Researcher: The target is a DUF2007 domain-containing protein from Methanomicrobiaceae: MVIRVHEQKDLIEKVKLVFSNYTDLDIVMGELASLGFLRTGGNPDILALENTELELYIHINIDNNEKILNYEVLTFDDIKKSLE

The starting design is a 93-residue minibinder: GPRSPARRAYERLQAAARRFRRSPTYPEFQRIQARLDALYARLRRVLDERPGDPAGLAEARRISAELRAYRRRENELLPEPTEAWIELRRALQ

Modelled complex:
Amino acid sequence: MVIRVHEQKDLIEKVKLVFSNYTDLDIVMGELASLGFLRTGGNPDILALENTELELYIHINIDNNEKILNYEVLTFDDIKKSLE
Amino acid sequence: GPRSPARRAYERLQAAARRFRRSPTYPEFQRIQARLDALYARLRRVLDERPGDPAGLAEARRISAELRAYRRRENELLPEPTEAWIELRRALQ
Repeated sequence: MVIRVHEQKDLIEKVKLVFSNYTDLDIVMGELASLGFLRTGGNPDILALENTELELYIHINIDNNEKILNYEVLTFDDIKKSLE
Repeated sequence: GPRSPARRAYERLQAAARRFRRSPTYPEFQRIQARLDALYARLRRVLDERPGDPAGLAEARRISAELRAYRRRENELLPEPTEAWIELRRALQ
């Protein structure tokens, strides 16, 4: 694996802090963009983001008013394990 | 050998992402992402530099309305990647 595991774990913790510190979607999205996350998919209910360098996905579930309901962080490895 | 539903969904996601990046709409998507990034940075500056200021709050609300409009346009450009992501999530359960 080429990925640097310590930097990935650090990024996951930074993501958790963003959602812990902020509830406003616009602020959260701005913080995630500054951490290198880009939109890769989503509809009004689910926003999907990716940091390709550190191989992380984020899914944010939102309601009709764009209020954050919950989020998930997934590694590419989590996905690969489910493909076996 | 045989491919699982999750592997098929992952392969479709990767193919959808490749098609999207080569599509004639991808340059517009990139411009929208750049505008969103600029608006996020502007919002952060307003909130950091003018906390509690009524003029700053009014500016933040205008920026948020614009962000919402651009996110809607971003969603309009992502239907195939979005569908592929939903399929993958379902298969991973």

Where do they meet?

Modeller: Binder helices 2 and 3 flank the target's acidic D26. Helix 3 continues across the target's strands, past R39 and H59, while helix 1 rests against target I79 and L83. All structures and outcomes here are predicted, not measured. Each trial mutates the reference, meaning the best binder so far.

Researcher: Binder A6 grazes target S82 and L83, and binder R7 leans on that leucine. Would A6I with R7F strengthen the grip?

Modeller: No, the predicted grip weakens. I6 reaches target L83, but F7 and binder Y10 lose it. Added hydrophobic bulk seems a poor trade here.

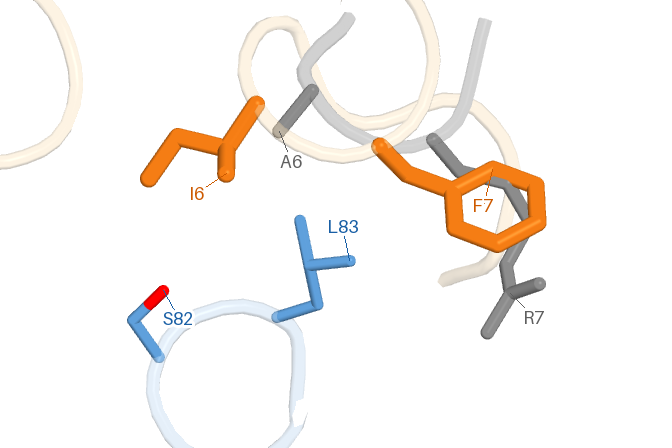
A6I and R7F near target S82 and L83, with old side chains gray, new ones orange and target residues blue. The close-ups each come from a single predicted structure, whose polar contacts are dashed; the discussion ignores those that don't recur across predictions.

Researcher: Binder Q33 skims target L38 and R39, and binder S64 hydrogen-bonds to target D26. Do Q33E and S64K reduce affinity?

Modeller: No, predicted affinity rises, and this becomes the reference. E33 stays peripheral, while K64 forms salt bridges with target D24 and D26. Matching that negative patch probably explains the gain, though the mutations come together.

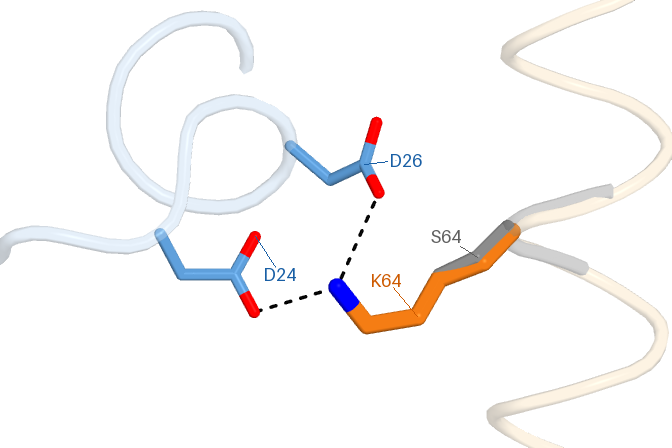
S64K beside target D24 and D26.

Researcher: Binder Y40 covers target D26, M29 and G30, binder K64 and R71 pair with the acidic patch, and binder N75 hydrogen-bonds to target R39. Do Y40R, K64Y, R71K and N75R cost us anything?

Modeller: Yes, modelled binding drops, and the binder shifts position. R40 and K71 pair with target D26, but Y64 offers only a hydrogen bond to target D24, and R75 finds no lasting partner. The new charge at 40 apparently cannot offset the losses.

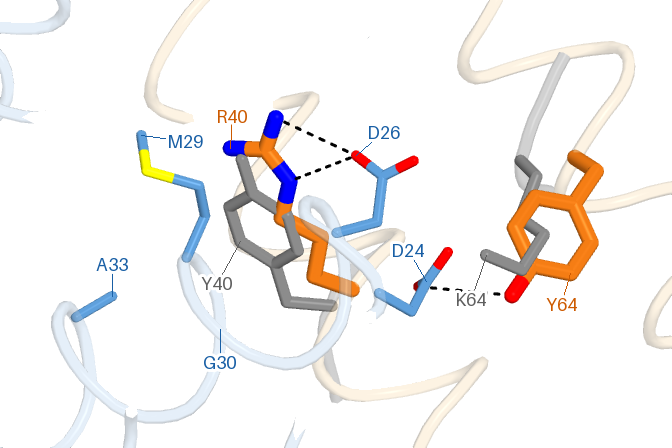
Y40R and K64Y with target D24, D26, M29 and G30.

Researcher: Binder D37 brushes target A33, and binder I86 rests on target I46. Say what D37E and I86M do to the interaction.

Modeller: Nothing notable; it is predicted to hold, and the reference stays. E37 makes no stable contact, and M86 moves to target H59, plausibly an even exchange.

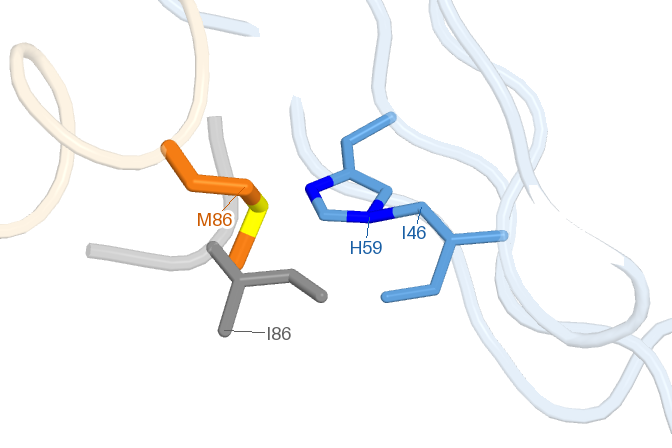
I86M with target I46 and H59.

Researcher: Binder N75 hydrogen-bonds to target R39, and binder L78 lies along target R39 to G41. What is the expected outcome of N75S and L78I?

Modeller: Binding is expected to be about the same, so neither is kept. Serine preserves the hydrogen bond and isoleucine covers much the same stretch, suggesting that each can do the old job.

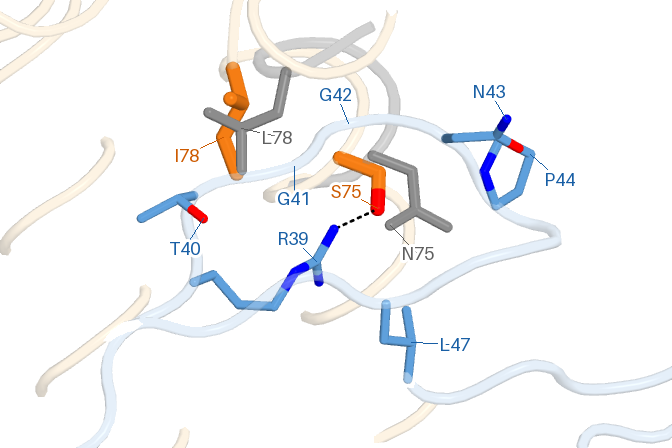
N75S and L78I along target R39 to P44.

Researcher: Binder F29, E74 and L78 surround target R39, and binder R71 bridges target D26 and E66. Is binding lower or higher after F29I, R71Q, E74D and L78A?

Modeller: Far lower in the prediction, with no reliable placement of the binder and so no contacts to read. Removing a positive charge while shrinking the side chains around target R39 may undermine both patches.

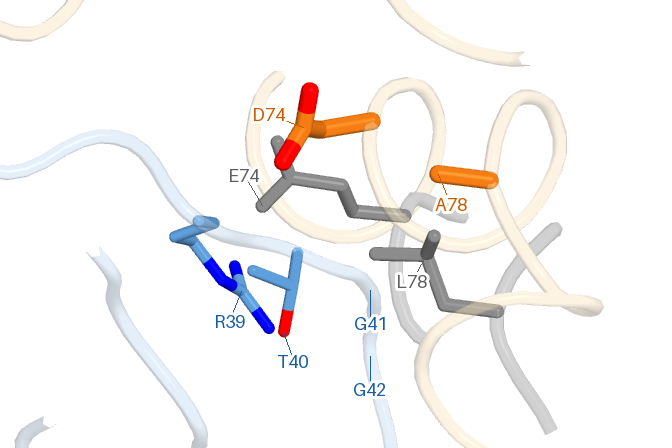
L78A and E74D with target R39 to G42.

Researcher: Binder Y40 and K64 meet target D26, while binder L88 and L92 touch target I79 and S82 respectively. Would Y40F, K64N, L88I and L92R strengthen the grip?

Modeller: No, the predicted grip weakens greatly, and the binding arrangement is uncertain. Losing the lysine's charge and the tyrosine's hydroxyl could both matter, but no mutation can be singled out.

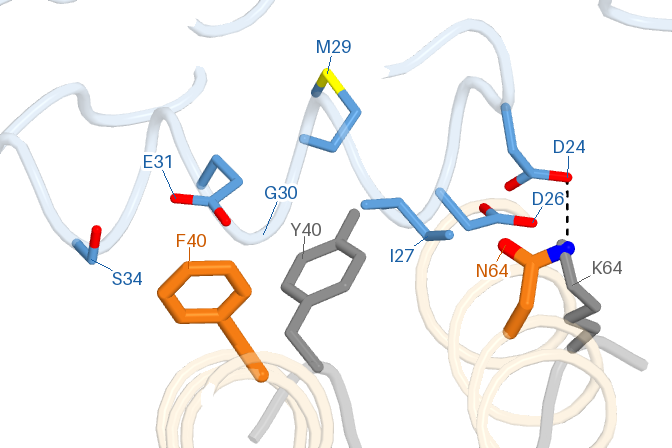
Y40F and K64N near target D24, D26, M29 and G30.

Researcher: Binder Y40 lies over target D26, binder E74 pairs with target R39, and binder L92 touches target S82. Do Y40E, E74D and L92F reduce affinity?

Modeller: Yes, computed affinity falls. E40 keeps target M29 and G30 but leaves D26, and D74 loses its salt bridge, although F92 adds target L74 and I79. Charge repulsion at 40 and shorter reach at 74 are likely causes.

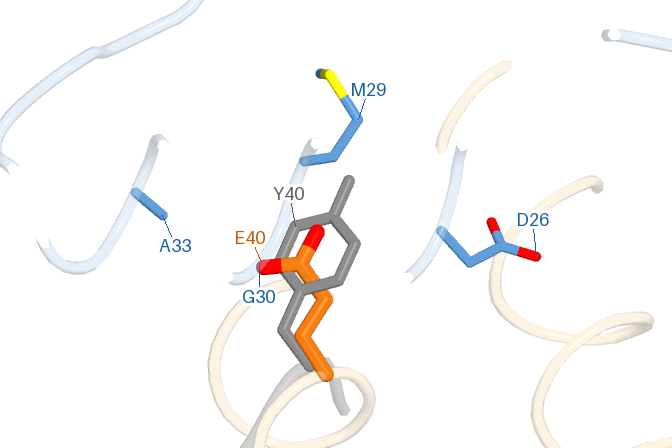
Y40E with target D26, M29 and G30.

Researcher: Binder Y40 sits on the target helix bearing D26, and binder R89 engages target H59, N61 and E72. Do Y40H and R89N cost us anything?

Modeller: No cost; predicted binding holds, and the reference stays. H40 keeps the tyrosine's partners and hydrogen-bonds to the backbone of target D26, while N89 moves to target I46. A ring with a polar group seems to suit position 40.

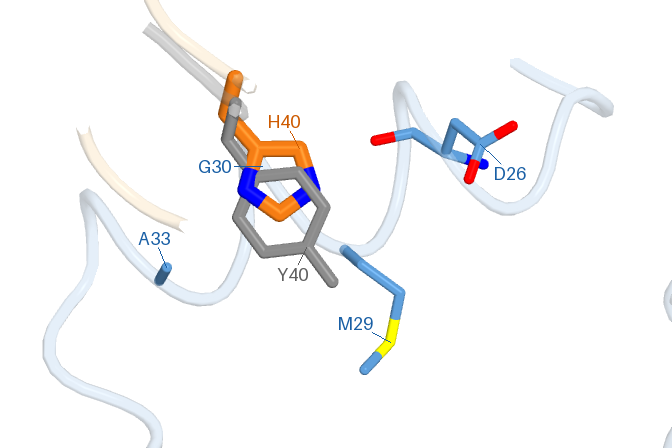
Y40H with target D26, M29 and G30.

Researcher: Binder S4 skims target S82 and L83, binder F29 leans on target R39, and binder Y40 covers target D26, M29 and G30. Say what S4Q, F29Y and Y40Q do.

Modeller: They loosen the modelled interaction. Q4 has no steady partner, Y29 hydrogen-bonds to the backbone of target R39, and Q40 retains only target G30. Polarity without a ring appears insufficient at 40.

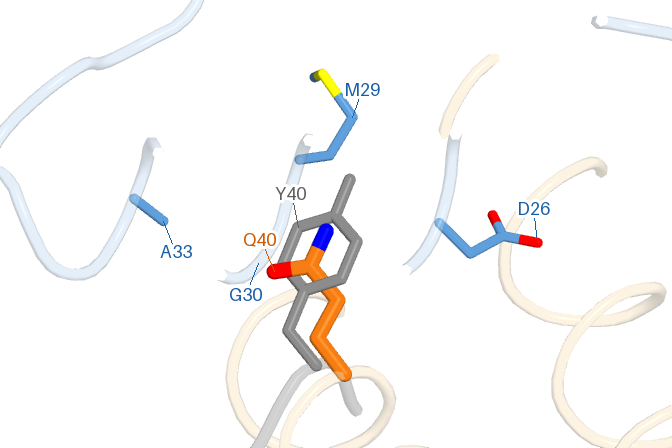
Y40Q with target D26, M29 and G30.

Researcher: Binder R7 lies against target L83 and bonds to its backbone, while binder D37 hardly reaches target A33. What is the expected outcome of R7N and D37F?

Modeller: Predicted binding is essentially unchanged, so neither is kept. N7 only grazes target K80 and L83, while F37 settles on target A33. The loss and gain may cancel.

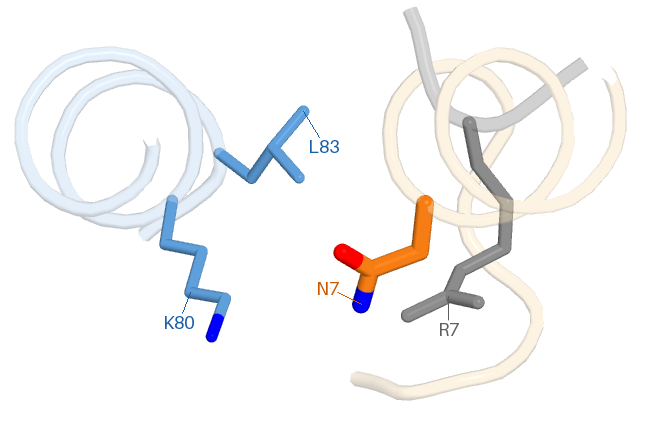
R7N near target K80 and L83.

Researcher: Binder E33 and P81 skirt the target stretch from L38 to G41, and binder K64 pairs with target D24 and D26. Is binding lower or higher after E33Q, K64R and P81I?

Modeller: Neither; it is predicted to be essentially the same, and the reference stays. Q33 and I81 remain marginal, while R64 preserves the salt bridges. Since 33 reverts without evident cost, positive charge at 64 probably explains the earlier gain.

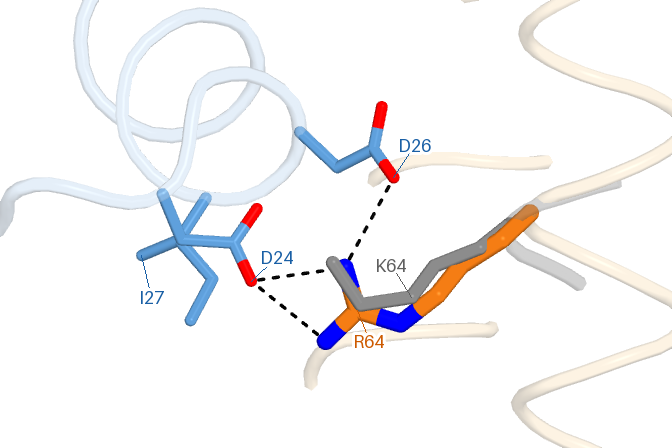
K64R beside target D24, D26 and I27.

Researcher: Binder Y10 rests on target I79 and L83, and binder L43 and K64 meet target D26. Would Y10A, L43Q and K64E strengthen the grip?

Modeller: No, the predicted grip is much weaker. A10 touches target F76 instead, Q43 scarcely reaches target D26, and E64 puts a negative charge beside that aspartate. Repulsion probably compounds the lost hydrophobic contact.

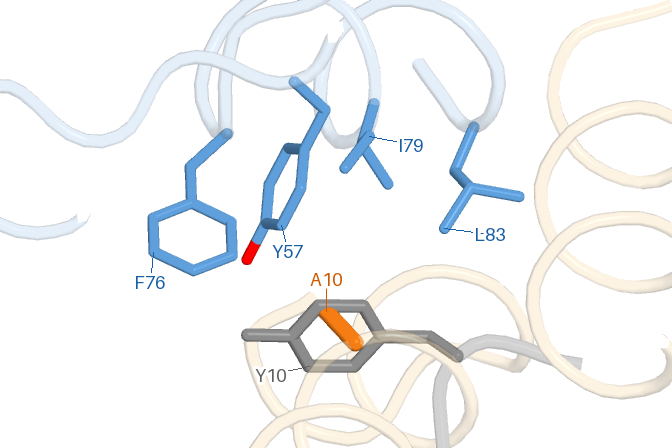
Y10A with target Y57, F76, I79 and L83.

Researcher: Binder E33 brushes target L38 and R39, and binder L92 rests against target S82. Do E33R and L92V reduce affinity?

Modeller: No, they leave computed affinity about as it is, and the reference stays. R33 settles on target L38 and V92 moves to target L74 and I79, while binder F29 loses target R39. The new nonpolar contacts may only balance those given up.

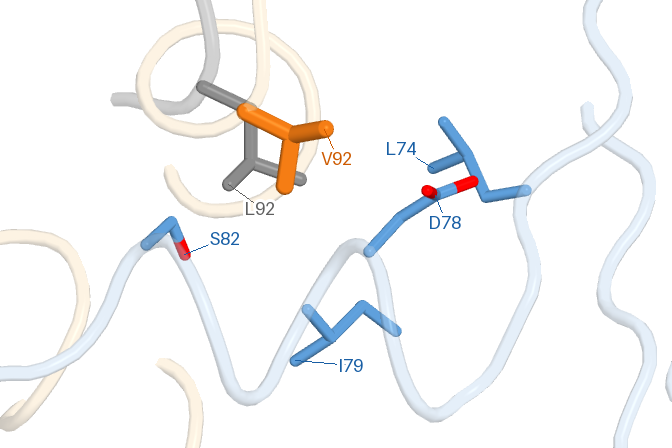
L92V with target L74, D78, I79 and S82.

Researcher: Binder S4 and L92 lie by target S82, binder L43 touches target D26, and binder N75 bonds to target R39. Do S4I, L43E, N75F and L92F cost us anything?

Modeller: Yes, predicted binding falls sharply. I4 makes no lasting contact and F92 gains neighbours, but E43 sits near target D24 and D26. F75 touches target R39 without a hydrogen bond, and binder E74 loses its salt bridge. Like charges and lost polar pairing are plausible causes.

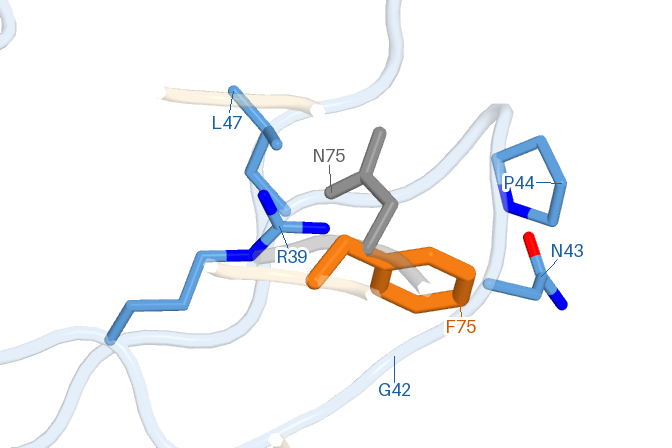
N75F with target R39, N43 and P44.

Researcher: Binder A6 touches target S82, binder L13 brushes target Y57, and binder I86 meets target I46. Say what A6V, L13A and I86L do to the interaction.

Modeller: Nothing notable; the modelled interaction holds, and none is kept. V6 adds target L83, A13 falls out of reach, and L86 only skims target I46. These look like tolerant edge positions.

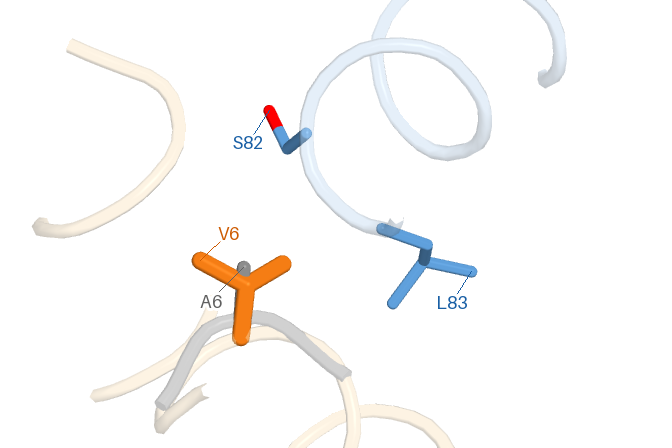
A6V beside target S82 and L83.

Researcher: Binder R22 has no regular partner, and binder L47 touches target I27. Binder R89 engages target H59, N61 and E72, and binder L92 meets target S82. What is the expected outcome of R22E, L47V, R89M and L92R?

Modeller: Binding is expected to improve, and all join the reference. E22 and V47 make no stable contact, while binder L43 picks up target I27. M89 lies against target H59 and L74, and R92 takes over the salt bridge to target E72. Adding nonpolar contact while keeping a charge pair may explain it. R92 also appears in a much poorer trial, so its partner mutations seem to matter.

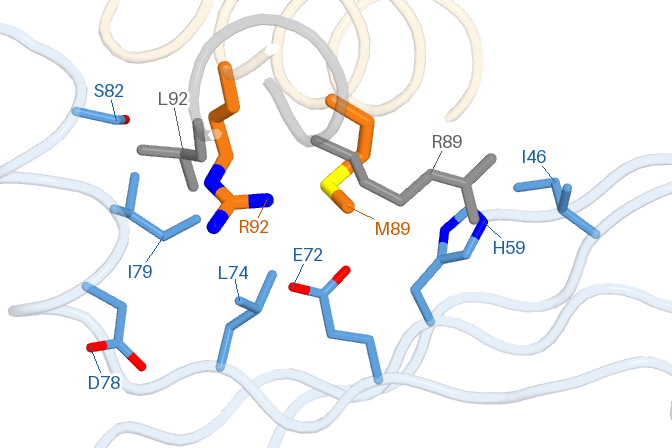
R89M and L92R with target H59, E72, L74 and S82.

Researcher: Binder F29 leans on target R39, while binder L36 and P79 have no lasting contact with the target. Is binding lower or higher after F29H, L36S and P79A?

Modeller: Higher in the prediction, and this becomes the reference. H29 only grazes target R39, and S36 and A79 still lack regular partners. Elsewhere, binder E33, R44 and R71 pick up target R39, Y22 and L25 respectively, while other contacts fade, including binder M89 on target H59. These exchanges do not clearly explain the gain; the helices may sit a little differently.

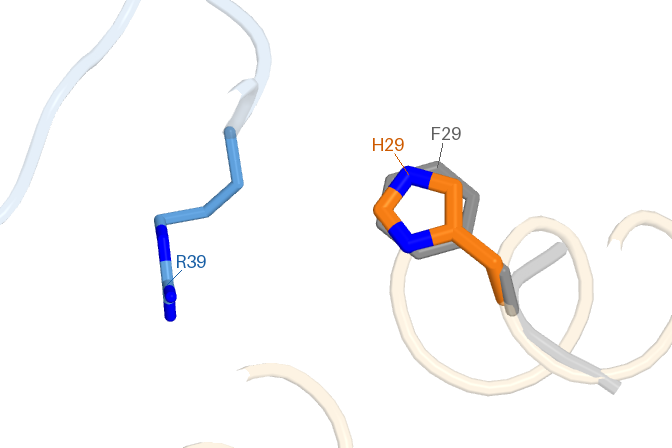
F29H beside target R39.

Researcher: Which design is best overall?

Modeller: This last reference, which is predicted to bind far better than the start. It carries R22E, F29H, Q33E, L36S, L47V, S64K, P79A, R89M and L92R: GPRSPARRAYERLQAAARRFRESPTYPEHQRIEARSDALYARLRRVVDERPGDPAGLAEARRIKAELRAYRRRENELLAEPTEAWIELMRARQ

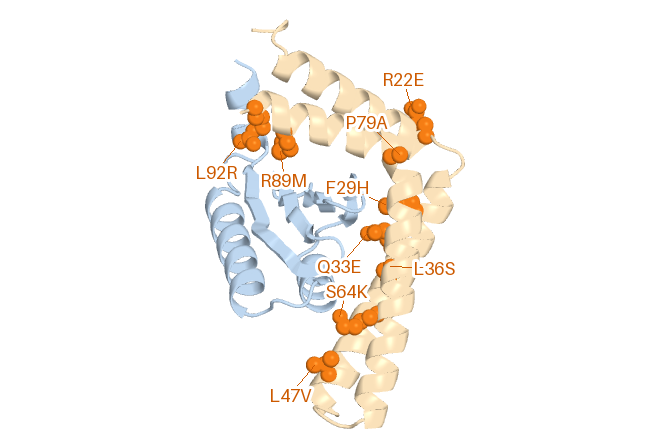
The final complex, with the target pale blue, the binder pale orange and side chains that differ from the start as orange spheres.

Researcher: What does this target want from a binder?

Modeller: The predictions favor positive charge facing target D24, D26 and E66, supplied by lysine or arginine at binder 64 and arginine at 71. Alongside, they favor a polar ring, tyrosine or histidine, at binder 40 and leucine at 43. Around target R39, they favor glutamate's reach at binder 74, a small hydrogen-bonding residue at 75, and leucine or isoleucine at 78.

Farther along, binder W85 covers target A48, Y57 and H59, though no trial tests it, and binder Y10 covers target I79 and L83. Binder M89 with R92 appears to suit target L74 and E72. Binder positions 33, 37 and 86 look forgiving.

The predictions disfavor acidic residues at binder 40, 43 or 64, a shortened side chain at 74, and bulk at 75. Every trial combines mutations, so each of these preferences remains an inference.